# Nanobody mutations against a Bacteroidales DUF4250 protein

The target is a DUF4250 domain-containing protein from Bacteroidales.

Target sequence: MDYLPKNPAILVSSVNMLLRDEEFDTLESLCYHFNEDVEKLKAYLHDAGYVYSEEQHQFRPIGFDD

Starting nanobody, numbered sequentially along the chain: EVQLVESGGGLVQAGGSLRLFCAASGFTVSSYFISWLRQAPGKRREWVALIGKLGTTQYADSVKDRFTISRDNAKNTVSLQMNSLKPEDTAIYFCARLKPSAESVSDSSYDYWGQGTQVTVSS

Computed backbone of the complex, before any changes:
């Protein structure tokens, strides 16, 4: 994968897959590889209704944990 | 002055439908996440649905496929269409605005609340 997708739902699934498959140990290392800012990625996905779970190493819908 | 005002509550028979409205003033609804929450007598307030800044929607499992949240940017309102109503849907329904930094839908995640509208579903 040469670039991260721009569509938020596809972006979430791609990032979550890469983290789950242990291609990257941290979200930070993933962002470094794709030349992305971690905080900008989090803010972009937050606007689309997704939040990063440090415990699960995954982005999840903001209403998922309730 | 930020305000949220709910309307459209009432008495309806089980299996029926009702549409709630949340009129916002002092801010643009499309700039915030807006939730509906509800509180039945003697129970904790529970999250029902939200609509995000980009129009994405999320629902609690208990109302999924029966309720639809939507937004009318021209009227600066959010609405909740409630179908196939059950007696357990009886509650005071609140609309609330999520804080910009919120990471959950818990009660502490909201900075402004409406006063609520009563929905009563009779069997």
């Amino acid at each position: 994968m040469d670039y991260l997708p721009k569509n938020p739902a596809i972006l979430v699934s791609s990032v979550n897959m890469l983290l789950r498959d242990e291609e990257f140990d941290t979200l930070e290392s993933l962002c470094y590889h794709f030349n992305e800012d971690v905080e900008k990625l989090k803010a972009y996905l937050h606007d689309a209704g997704y939040v990063y779970s440090e415990e699960q190493h995954q982005f999840r819908p903001i209403g998922f944990d309730d | 002055e930020v305000q949220l005002v709910e309307s459209g509550g009432g008495l309806v028979q089980a299996g029926g439908s009702l549409r709630l409205f949340c009129a916002a003033s002092g801010f643009t609804v499309s700039s915030y996440f807006i939730s509906w929450l509800r509180q039945a007598p003697g129970k904790r307030r529970e999250w029902v649905a939200l609509i995000g800044k980009l129009g994405t929607t999320q629902y609690a499992d208990s109302v999924k496929d029966r309720f639809t949240i939507s937004r009318d940017n021209a009227k600066n309102t959010v609405s909740l269409q409630m179908n196939s109503l059950k007696p357990e849907d009886t509650a005071i329904y609140f609309c609330a605005r999520l804080k910009p930094s919120a990471e959950s839908v818990s009660d502490s995640s909201y900075d402004y609340w409406g006063q609520g509208t009563q929905v009563t579903v009779s069997s």

All structures and outcomes here are computed rather than measured, so real binding may differ.

## F33T

In the nanobody's CDR1, F33 rests against target D47 and G49. What happens when its ring gives way to a small, polar threonine?

Prediction: The mutant underperforms in silico, so the starting sequence remains the working design. It cannot be placed reliably on the target, which suggests that the ring's packing matters.

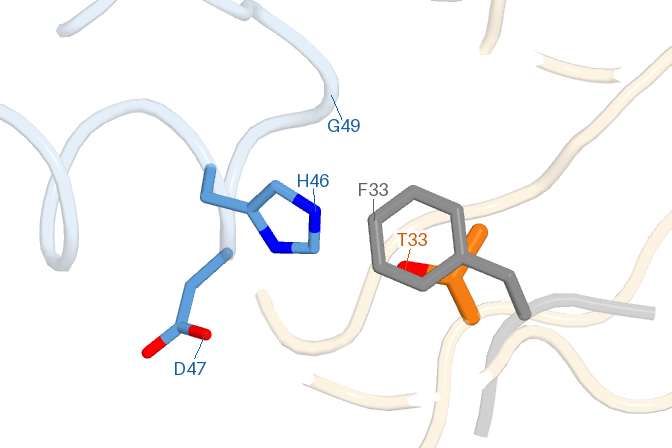
F33T near target H46, D47 and G49, with the old side chain gray, the new one orange and target residues blue. Dashes in these pictures mark polar contacts in a single prediction; a bond that most other predictions lack is treated as absent in the text.

## Q58R

CDR2 residue Q58 hydrogen-bonds to the target backbone at G49 and G63 and touches P61. How does a longer, positively charged arginine fare?

Prediction: The mutation is tolerated but is not kept. R58 still touches target P61 and bonds to the I62 backbone instead. Nanobody F33 trades target D47 for I62, while nanobody W47 and L50 lose contacts, so gains and losses may cancel.

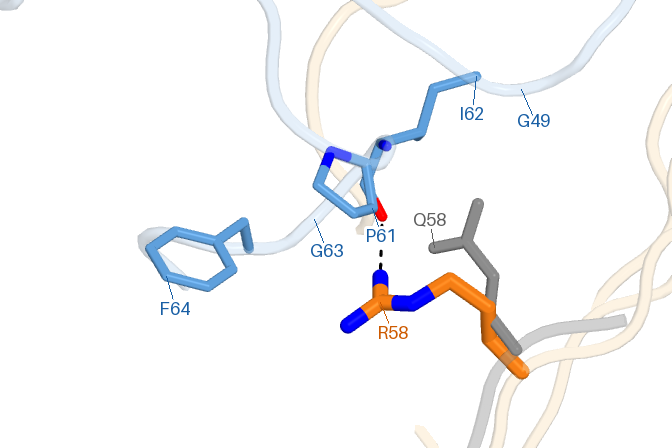
Q58R with target G49, P61, I62, G63 and F64.

## L54I

L54, also in CDR2, lies against target D47 and A48. Does it matter where this side chain branches?

Prediction: Isoleucine performs about equally in silico, and leucine stays. I54 touches only target A48, so the side-chain contact with D47 appears dispensable here.

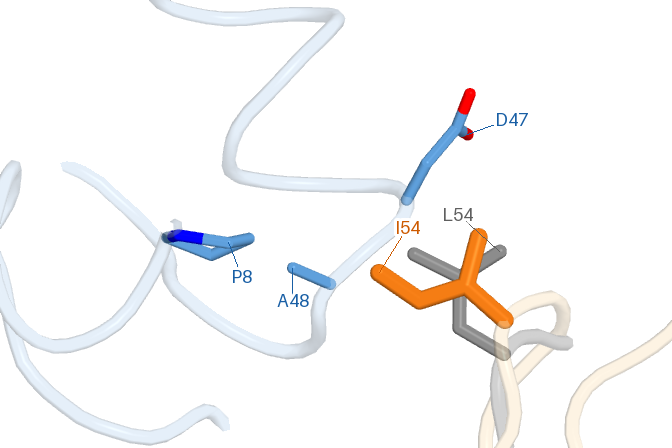
L54I with target P8, D47 and A48.

## A102Y

In CDR3, A102 uses its backbone to hydrogen-bond to target H46. What does tyrosine do here?

Prediction: This is a poorer predicted binder and is set aside. Its position on the target is uncertain. A backbone bond needs no large side chain, and the ring may disturb the loop.

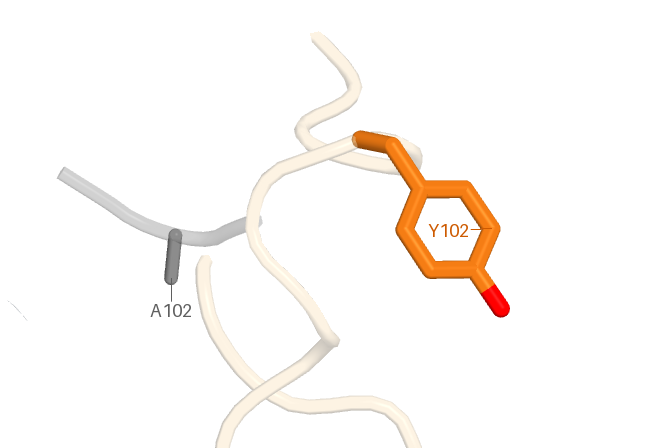
A102Y laid onto the working design's pose, with no target residue close enough to draw.

## Q58Y

What if nanobody Q58, with its bonds to the target backbone at G49 and G63 and its contact with P61, becomes tyrosine?

Prediction: The mutation is predicted to be damaging, and glutamine stays. No dependable binding arrangement emerges. Perhaps a rigid ring cannot fit where flexible glutamine and arginine can.

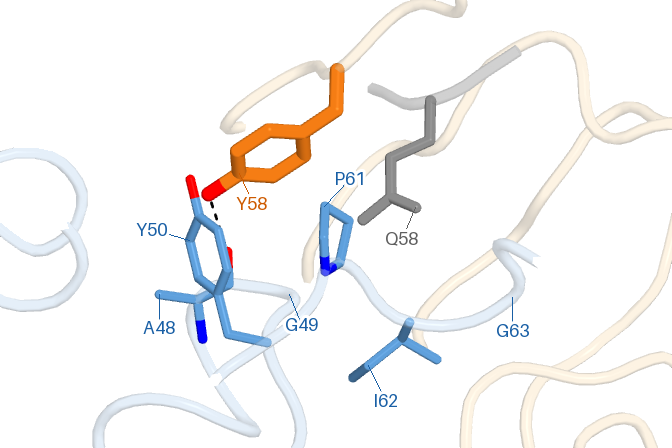
Q58Y with target A48, G49, Y50, P61, I62 and G63.

## V105W

CDR3 residue V105 sits against the target's loop residues G63 and D66. How does tryptophan compare?

Prediction: It underperforms by a wide margin in silico and is dropped. The modelled complex is too uncertain to read contacts from, but the double ring is probably too bulky.

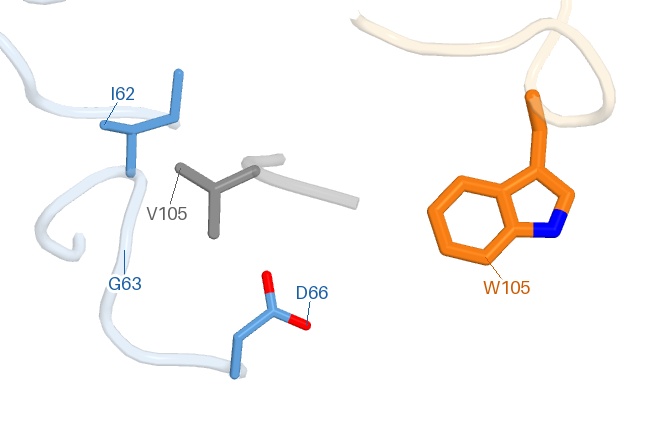
V105W laid onto the working design's pose, near target I62, G63 and D66.

## G52S

G52 in CDR2 has no consistent contact with the target. What comes of giving it serine's short, polar side chain?

Prediction: The mutant outperforms the starting sequence in silico and becomes the working design. S52 hydrogen-bonds to the backbone of target D47 and touches A48. Nanobody L54 gains a backbone-to-backbone bond with target D47, and nanobody F33 reaches target I62. The hydroxyl likely helps fasten CDR2 to the end of the target helix.

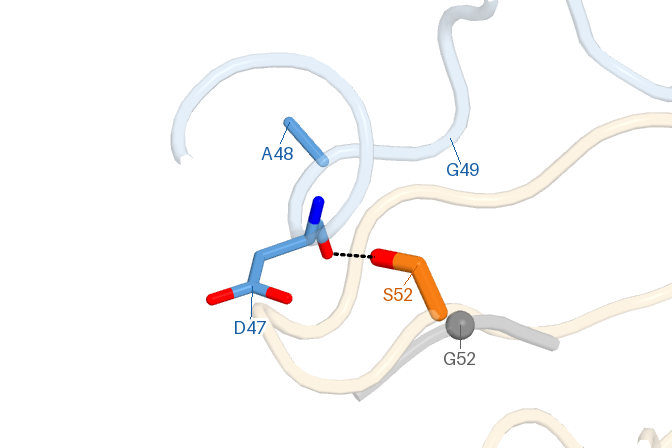
G52S with target D47, A48 and G49.

## E103I

CDR3 residue E103 now only grazes target V51 and I62. What is the effect of exchanging its charge for hydrophobic isoleucine?

Prediction: Modelled binding is essentially unchanged, so E103 stays. I103 settles against V51 on the target's strand, a contact that apparently adds little.

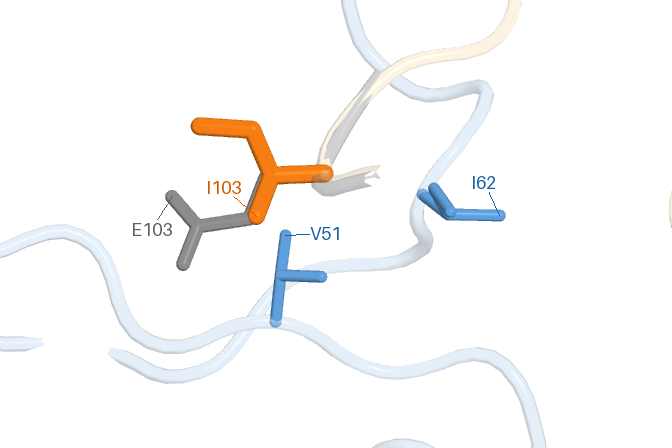
E103I with target V51 and I62.

## S106R

Further along CDR3, S106 makes only glancing contact with target D66. What changes with arginine?

Prediction: S106R is predicted to be advantageous and joins G52S in the working design. R106 lies against target D66 and forms a salt bridge, so charge pairing is a likely contributor.

Other contacts shift too. Nanobody K53 and V105 gain backbone bonds to target D47 and D66 respectively, and nanobody L54 reaches target Y44. Target G63 loses its contacts with nanobody W47 and Q58, and V105 stops packing against target D66.

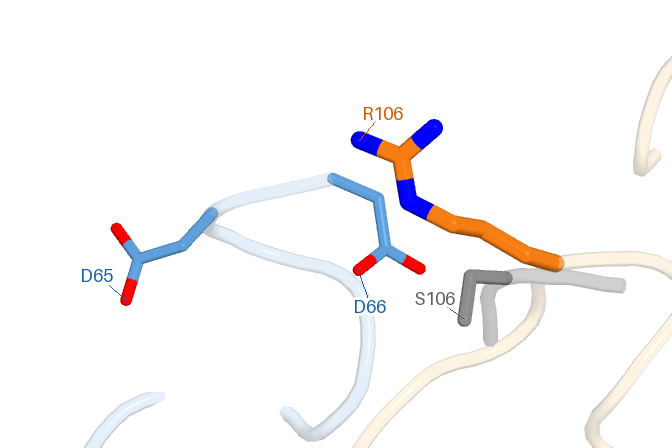
S106R with target D65 and D66.

## S52F

Nanobody S52 bonds to the backbone of target D47 and touches A48. How does phenylalanine behave in its place?

Prediction: The result is a far poorer predicted binder, and serine stays. No trustworthy placement is found. Phenylalanine lacks the hydroxyl and probably crowds the helix end.

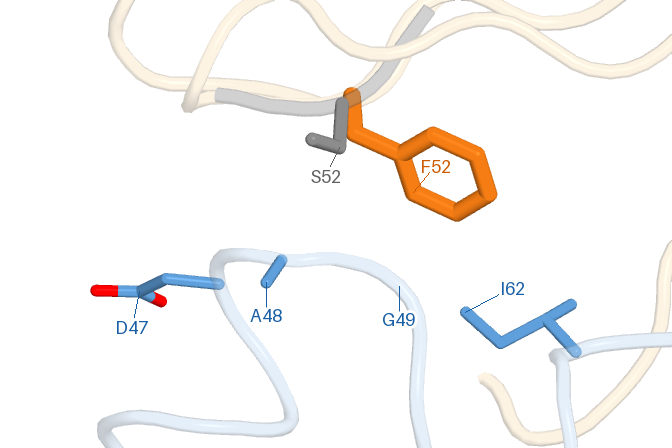
S52F with target D47, A48, G49 and I62.

## F33W and S104T

F33 in CDR1 now covers target H46, D47 and G49, while S104 in CDR3 brushes target I62 and D66. What if they grow to tryptophan and threonine?

Prediction: The pair is predicted to be severely damaging, and neither mutation is kept. The binding geometry is unresolved. Crowding is plausible, but either change could be responsible.

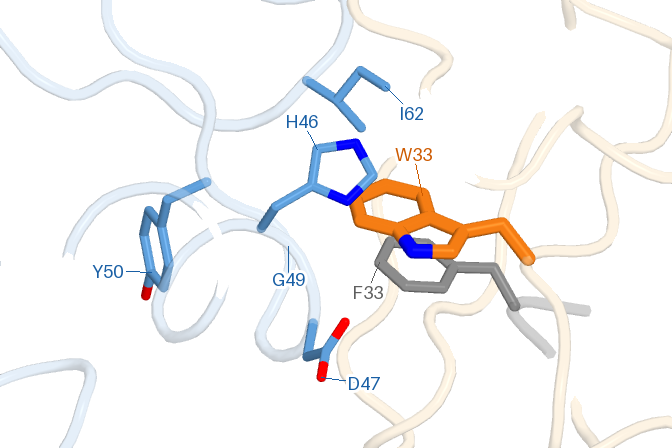
F33W with target H46, D47, G49, Y50 and I62.

## S52F and L54F

Nanobody S52 and L54 both bond to the backbone of target D47 and touch A48, and the leucine also leans on target Y44 and D47. What happens with phenylalanine at both positions?

Prediction: This mutant falls far below the working design in silico and is dropped. It has no reliable placement, as with S52F alone, so the effect of L54F cannot be separated out.

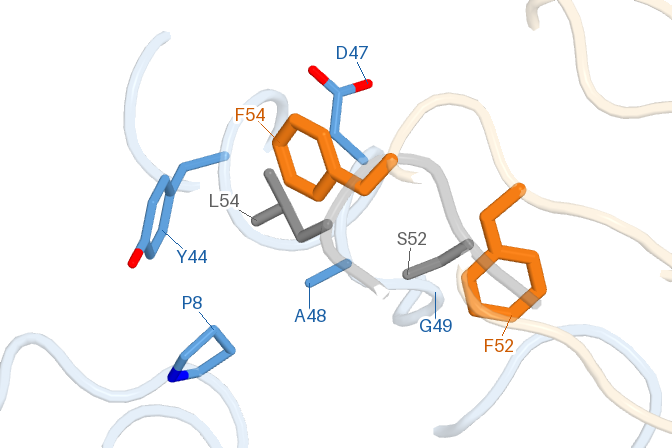
S52F and L54F with target P8, Y44, D47, A48 and G49.

## Q58E

Nanobody Q58 now bonds to the backbone of target G49 and touches P61. Does glutamate, similar in shape but negatively charged, make a difference?

Prediction: It is tolerated without a gain, so glutamine stays. E58 keeps target P61 but loses the hydrogen bond, and nanobody L54 loses target Y44. As with arginine, a flexible chain beside P61 seems sufficient.

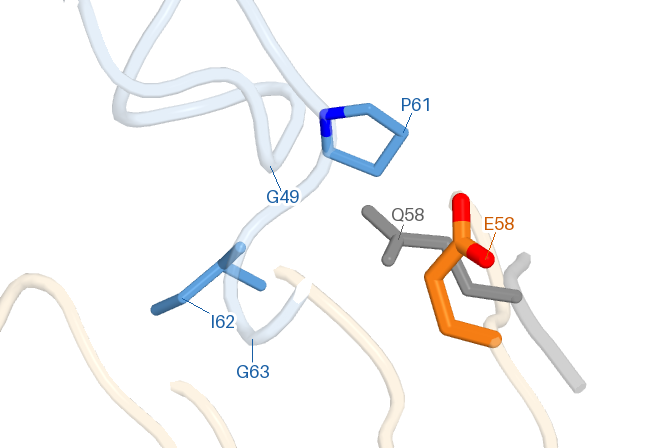
Q58E with target G49, P61, I62 and G63.

## S104F

S104 in CDR3 lies at the edge of contact with target I62 and D66. What does phenylalanine's longer reach do?

Prediction: The mutant underperforms in silico and is set aside. F104 reaches target R60, and nanobody W47 and Q58 regain target G63. However, target D66 loses its backbone bond from nanobody V105 and its packing with nanobody R106, which may outweigh those gains.

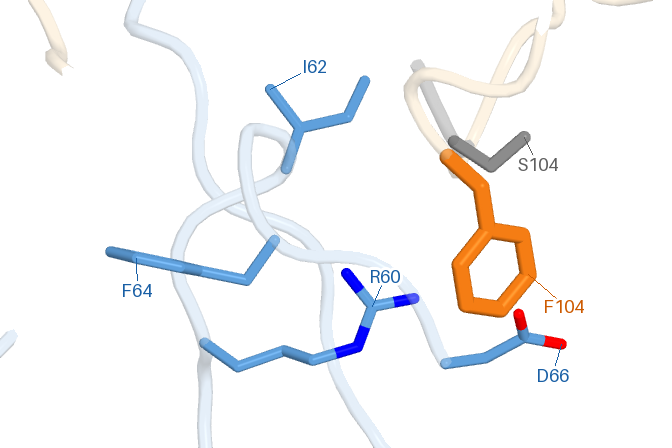
S104F with target R60, I62, F64 and D66.

## T56I and S101G

T56 in CDR2 touches target A48 and bonds to its backbone, while S101 in CDR3 skims target H46. How do isoleucine at 56 and glycine at 101 fare together?

Prediction: They give a better predicted binder, and both enter the working design. I56 touches target A48 without the hydrogen bond, which nanobody S52 now supplies. G101 still only skims target H46. Hydrophobic packing or a freer loop could help, but neither mutation is tested alone.

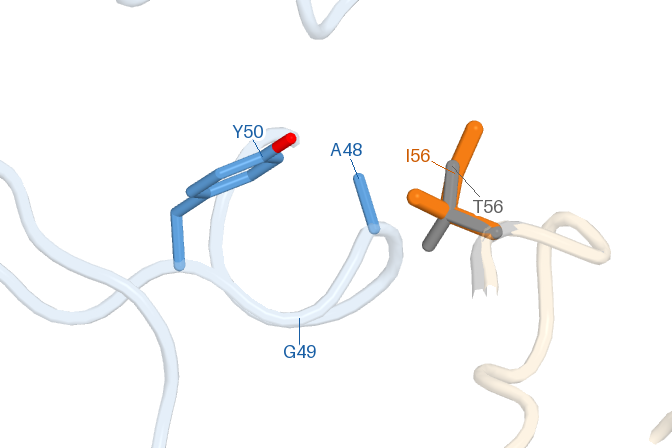
T56I with target A48, G49 and Y50.

## V105I

Nanobody V105 now rests on target I62 and G63, and its backbone bonds to target D66. What does isoleucine's extra carbon change?

Prediction: V105I outperforms the working design in silico and is carried forward. The contacts are the same and do not explain the gain. Isoleucine may simply fill a space too small for tryptophan.

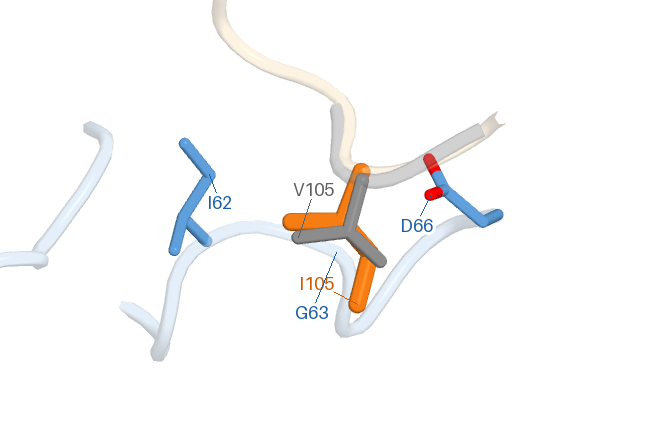
V105I with target I62, G63 and D66.

## S52I and L54F

Nanobody S52 now bonds to the backbones of target D47 and A48, and nanobody L54 contacts target Y44, D47 and A48. What if they become isoleucine and phenylalanine?

Prediction: The combination is predicted to be highly damaging and is dropped. I52 touches only target A48, and F54 only target D47. Nanobody positions 52, 53 and 54 all lose their hydrogen bonds to the target backbone. That loss is the likely cause, though each mutation's share is unknown.

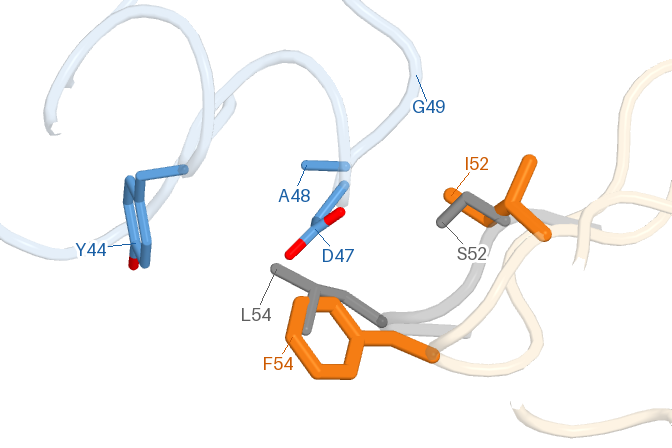
S52I and L54F with target Y44, D47, A48 and G49.

## The resulting design

The best design in the series carries G52S, T56I, S101G, V105I and S106R, and is a far better predicted binder than the starting nanobody.

Final sequence: EVQLVESGGGLVQAGGSLRLFCAASGFTVSSYFISWLRQAPGKRREWVALISKLGITQYADSVKDRFTISRDNAKNTVSLQMNSLKPEDTAIYFCARLKPGAESIRDSSYDYWGQGTQVTVSS

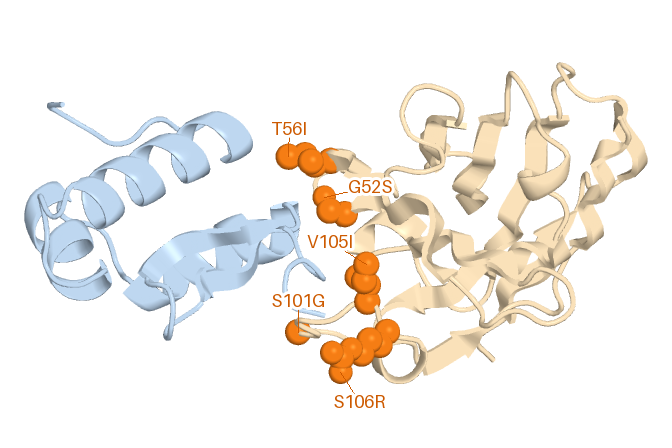
The whole final complex, with the target pale blue, the nanobody pale orange and side chains that differ from the start as orange spheres.

## What this target wants from a binder

The predictions favor a close, hydrogen-bonded fit between CDR2 and the target's helix end at D47 and A48. On the nanobody, that means a small hydroxyl at 52, backbone bonds from 53 and 54, and a K53 salt bridge to target D47. Aliphatic side chains at 54 and 56 and phenylalanine at 33 supply the surrounding packing.

At the target's loop residues I62, G63 and D66, they favor isoleucine at nanobody position 105 and arginine at 106. In the final model, nanobody S104 and the backbones of I105 and R106 hydrogen-bond to target D66. R106 still lies against it, although the earlier salt bridge is absent.

Nanobody position 58 accepts flexible polar chains of either charge, and 103 accepts glutamate or isoleucine. The main thing to avoid is added aromatic bulk: it is predicted to be damaging on its own at nanobody positions 52, 58, 102, 104 and 105, most severely at 52 and 105.